A nanobody against a Gordonia lipocalin family protein

The site on this lipocalin family protein from Gordonia posed a problem of mixed charge. Arginines and aspartates were scattered across its strands, loops and a stretch of helix, with small residues and exposed backbone between them. A binder had to meet both signs of charge and replace the hydrogen bonds of any water it displaced.

The target sequence: MTRRAHRTWAAAMCALALATGAGAGAAVAAPSGGGPAPVPRVELDRYLGTWHQLAAVPAPFNLVCARDTTARYSATDDGEVSVRNSCTTWAGTPNTITGRATVLDRETGAQLRVRFPGVPNWDQSEKVPNYIVVGLDPDYAWAVVTDPSRRSGFVLARTPALERADWTAVRAAIAAAGQSDCTYFTSPATGGLSGIAPLCTTPR

The starting nanobody: QVQLVESGGGLVQVGGSLRLSCVVSGSIFEIAEVGWYRQAPGKRREMVADIFVDGDTNYAGSVKGRFTISRDNAKKTSYLQMNNVKPEDTGVYYCRLIYYKVYWGQGTQVTVSS

Residues are numbered sequentially along each chain, not by an antibody scheme. All structures were computed, and every change in binding reflects how a prediction model judged that variant's interface, with nothing measured.

In the starting model, the binder's CDR2 faced the target's R72 and R84, while CDR3 lay against target D139, R158 and T159. Framework residues took part too, with binder Y37, R45 and W104 gathered around target D45. Each design was made from, and compared with, the best so far, which I call the working design.

The first substitution was E33T in CDR1. The glutamate had packed against the target's G49 and T50 and hydrogen bonded to both the backbone and side chain of T50. The modelled interaction got much weaker, and no reliable binding pose emerged. Threonine probably lacked the reach to make those bonds.

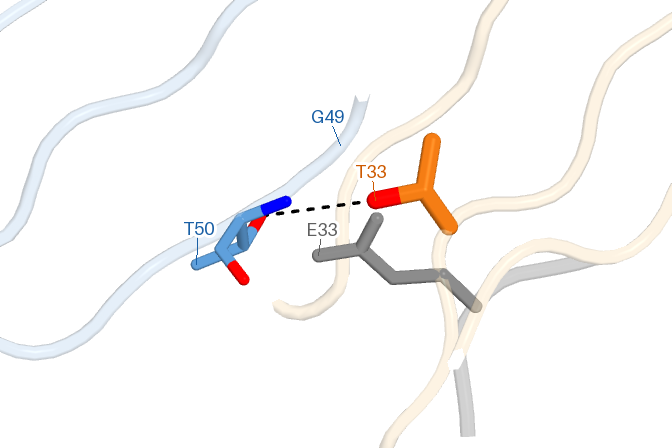
E33T beside target G49 and T50, with the old side chain gray, the new one orange and target residues blue. Throughout, dashed lines are the polar contacts of just the one model drawn; the discussion ignores those that don't recur across predictions.

Y100W+V102P altered CDR3, where the tyrosine had only grazed target A141, R158 and T159 and the valine had made a backbone hydrogen bond with target D139. Predicted affinity fell sharply, and the model could not place the binder with confidence. Proline has no amide hydrogen and constrains the backbone, while tryptophan adds bulk, so either could have been responsible.

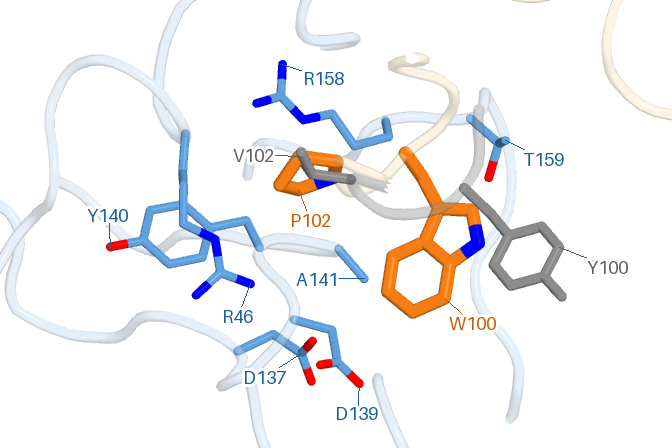
Y100W+V102P laid onto the earlier pose, near target D139, Y140, R158 and T159.

I98M replaced a CDR3 isoleucine that packed against target R158. This was expected to hurt badly, and it left no trustworthy pose. A long, flexible methionine may have been a poor substitute for a compact side chain branched close to the backbone.

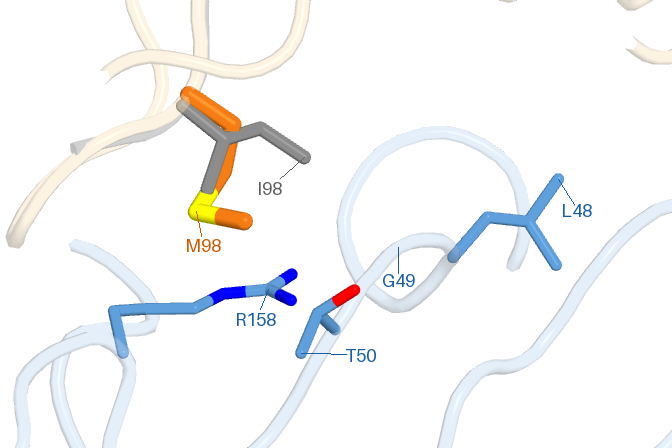
I98M with target L48, G49, T50 and R158.

In CDR2, D54T replaced an aspartate that formed a salt bridge with target R72. The modelled interaction was far weaker, with no dependable pose to inspect. The simplest reading was that a neutral hydroxyl could not stand in for a carboxylate beside that arginine.

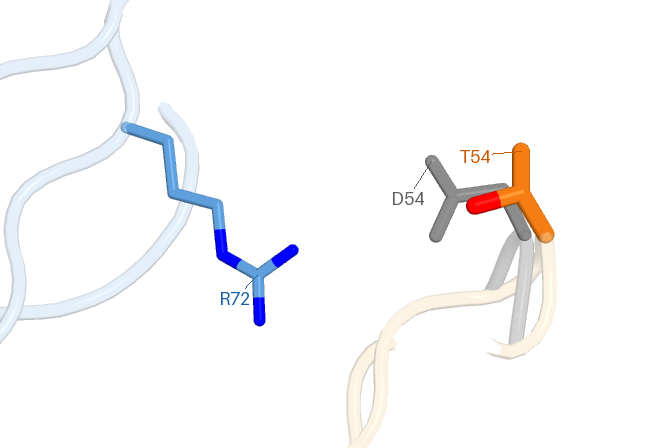
D54T next to target R72.

I98L exchanged the isoleucine resting on target R158 for its isomer. Predicted affinity decreased. Leucine still touched R158 and also reached target G49, but binder E33 lost its packing on G49 and binder V102 its backbone bond to target D139. Binder R96 gained a bond to the target's L48 backbone, yet came close to the like charge of R158. Moving the branch by one carbon seemed enough to unsettle the neighbours, and the starting nanobody remained the working design.

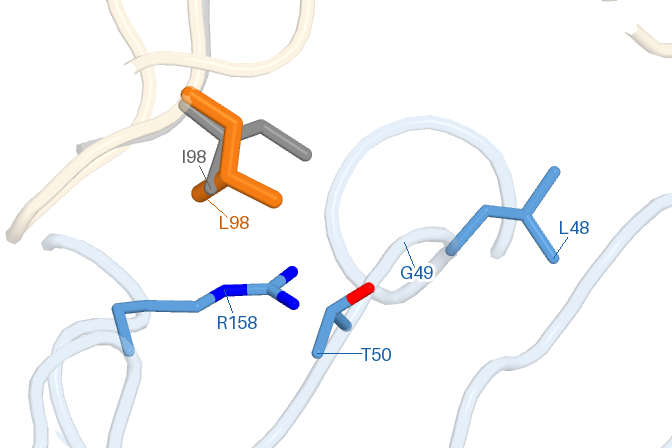
I98L among target L48, G49, T50 and R158.

Y100K replaced the tyrosine that brushed target A141, R158 and T159. The modelled interaction got much stronger, and this became the working design. Lysine packed against T159, and binder R96 gained the hydrogen bond to the target's L48 backbone. No salt bridge to the lysine appeared, so I suspect that its slender chain let the loop settle better than the ring had, although these modest contact changes did not fully explain so large a gain.

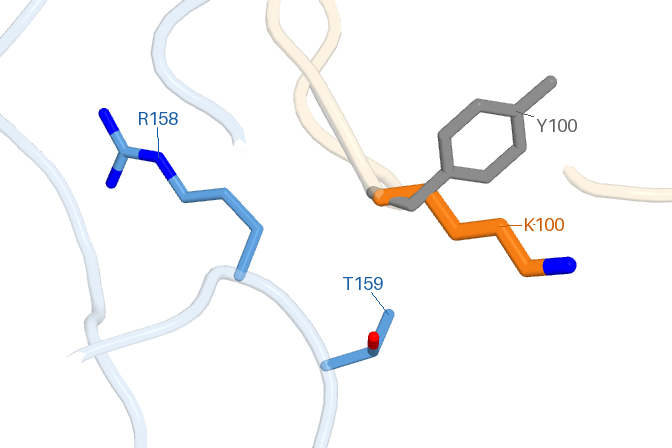
Y100K alongside target R158 and T159.

On that background, I98F put an aromatic ring in place of the isoleucine against target R158. A large loss of affinity was predicted, and no convincing pose was found. The ring was probably too bulky, in keeping with a position that was particular about shape.

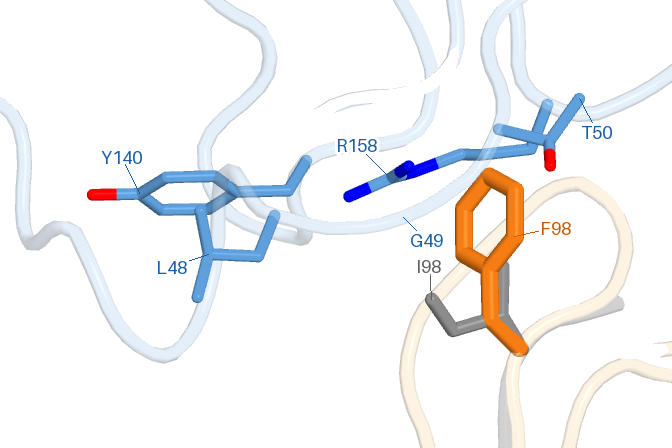
I98F laid onto the earlier pose, near target L48, G49, Y140 and R158.

R96N shortened the CDR3 arginine that now hydrogen bonded to the backbone of target D45 and L48. It was expected to hurt considerably. Asparagine scarcely reached D45, and farther along the loop binder K101 lost its salt bridge, and V102 its backbone bond, to target D139. New packing of binder F52 on target G49 and binder N58 on target S74 did not compensate. The arginine's long reach apparently helped hold CDR3 in place.

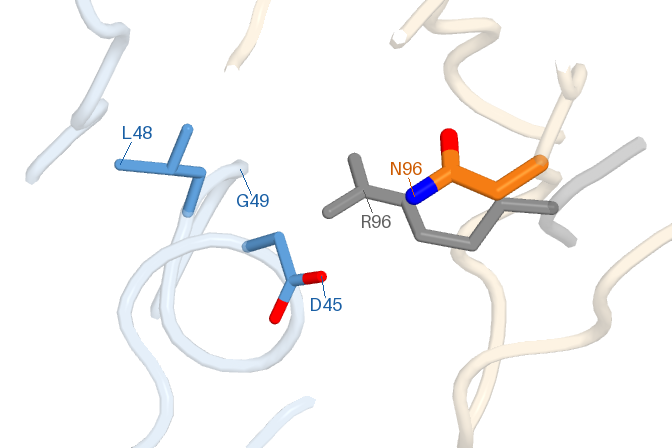
R96N with target D45, L48 and G49.

Next came I28V+F52Y. The CDR1 isoleucine had no steady contact with the target, and the CDR2 phenylalanine packed on target R72. Predicted affinity increased, and both substitutions entered the working design. Valine likewise made no lasting contact, while tyrosine kept the packing on R72 and added a hydrogen bond to target S74. That bond was a plausible source of the gain, but neither substitution was tested alone.

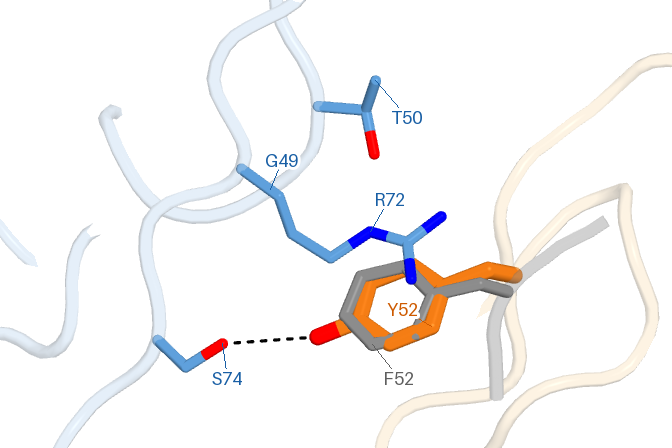
F52Y with target G49, T50, R72 and S74.

D54G+I98N changed both the aspartate paired with target R72 and the isoleucine against target R158. The modelled interaction weakened greatly. Glycine made no steady contact. Asparagine packed on R158 and even hydrogen bonded to it, but binder R96 again sat near that arginine and binder V102 lost its backbone bond to target D139. Both positions had been sensitive on their own, so the loss could not be assigned to either.

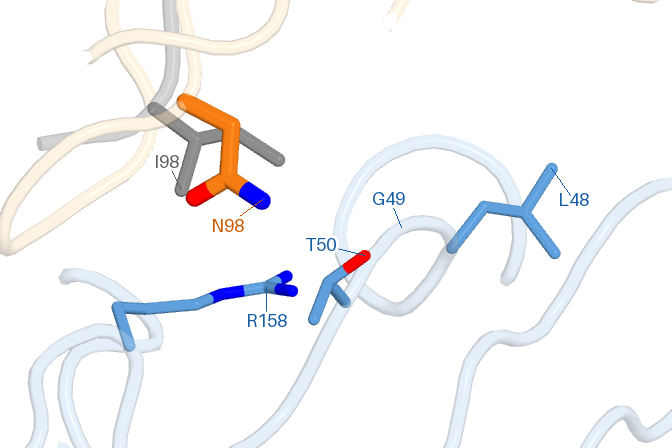
I98N near target L48, G49, T50 and R158.

D56Y+I98L replaced an aspartate that bridged target R72 and R84, together with the isoleucine on target R158. The pair was expected to hurt. Tyrosine gave up the salt bridges and only skimmed R72. Leucine again touched target G49 and R158, with the same crowding of binder R96 and loss of the V102 backbone bond. Binder K101 and W104 also lost packing on target A141 and R46, respectively. Since I98L had been unfavorable alone, the cost of D56Y remained uncertain.

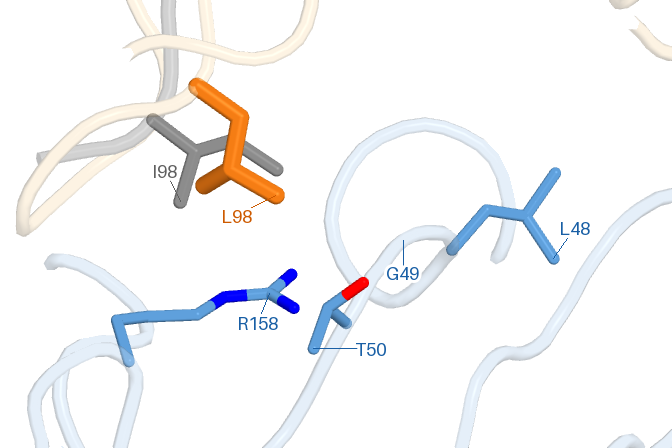
I98L, from the D56Y+I98L design, with target L48, G49, T50 and R158.

D56G+V102G removed the carboxylate facing target R72 and R84, and the valine side chain that by now packed on target Y140 beside its backbone bond to D139. Predicted affinity went down. G56 had no steady partner, G102 hardly touched D139, and binder K101 and W104 again lost packing. Fresh contacts from binder N58 to target S74 and binder R96 to target R46 were not enough. Lost charge pairing and a looser CDR3 could each have contributed.

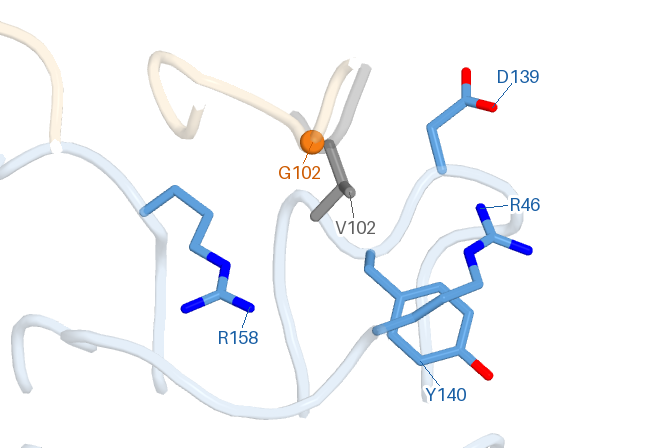
V102G near target R46, D139, Y140 and R158.

Y52S kept a hydroxyl but dropped the ring of the tyrosine that packed on target R72 and bonded to S74. The modelled interaction got weaker. Serine made only glancing contact with R72, and binder D54 and D56 both lost their salt bridges to it. Binder D50 picked one up instead, and D56 bonded to R72 through its backbone. I inferred that a ring, whether phenylalanine or tyrosine, helped position the arginine for the two aspartates.

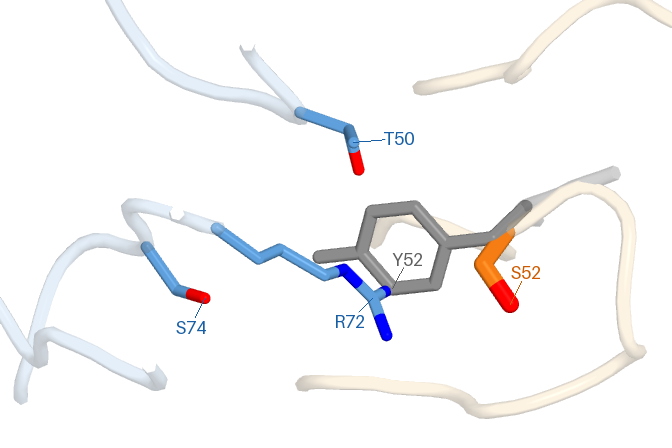
Y52S with target T50, R72 and S74.

F29S replaced a CDR1 phenylalanine that had no steady contact with the target. Predicted affinity rose, and the substitution was carried into the working design. Serine made no steady contact either, though binder N58, over in CDR2, gained a hydrogen bond to the backbone of target A75. The effect was presumably indirect, and the contacts did not reveal how it arose.

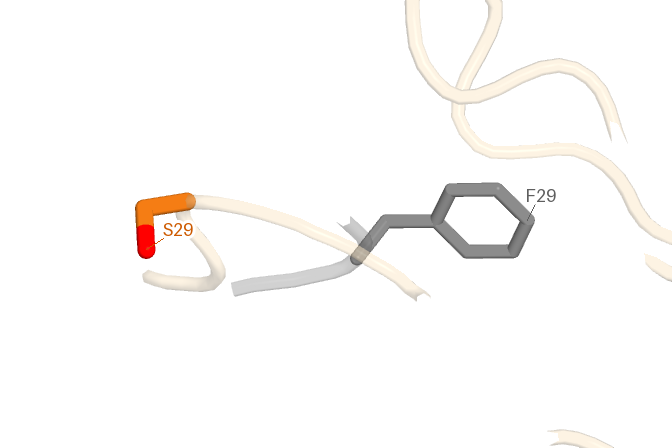
F29S with the old binder laid onto the new pose, and no target residue close enough to be drawn.

K100F+V102E replaced the lysine packed on target T159 and the valine that met target D139 and Y140. The modelled interaction became far weaker, and the pose was no longer reliable. A ring had returned to position 100, and a negative charge may have been forced against D139, but the two effects could not be separated.

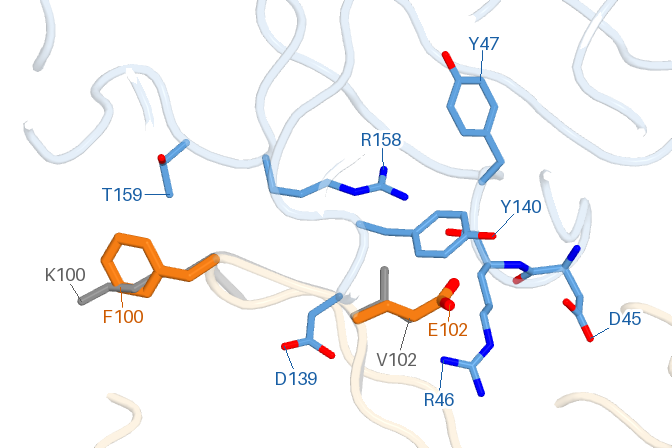
K100F+V102E laid onto the earlier pose, near target D139, Y140, R158 and T159.

The best design overall was I28V+F29S+F52Y+Y100K. It had a confidently modelled interface and was predicted to bind much more strongly than the starting nanobody.

Its sequence: QVQLVESGGGLVQVGGSLRLSCVVSGSVSEIAEVGWYRQAPGKRREMVADIYVDGDTNYAGSVKGRFTISRDNAKKTSYLQMNNVKPEDTGVYYCRLIYKKVYWGQGTQVTVSS

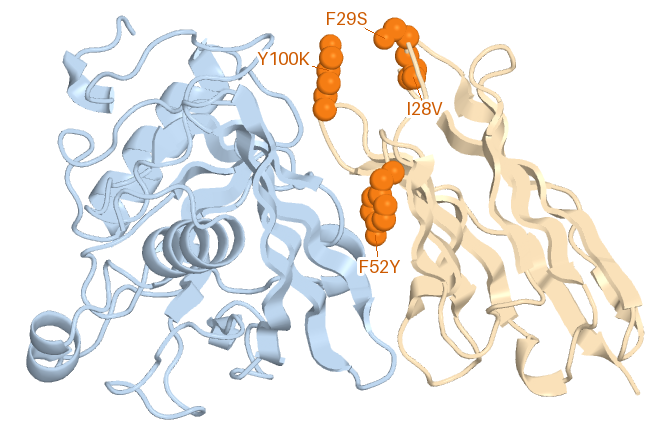
The final complex, with the target pale blue, the binder pale orange and the side chains that differ from the start as orange spheres.

Taken together, the predictions favored a binder with long polar side chains at two anchors: E33 for target T50, and R96 for the backbone of target D45 and L48. Around target R72 and R84 they favored an aromatic ring at binder position 52, best seen as a tyrosine reaching target S74, accompanied by D54 and probably D56. In CDR3 they favored isoleucine at 98 against target R158 and lysine at 100 against T159, with K101 and V102 holding target D139, although V102 was only ever changed alongside another residue. Serine was preferred to phenylalanine at binder position 29, for unclear reasons, and the framework contacts around target D45 went untested. What the predictions argued against was shortening the anchors, removing the negative charge facing R72, reshaping I98, returning a ring to position 100, or disturbing the backbone bond to D139.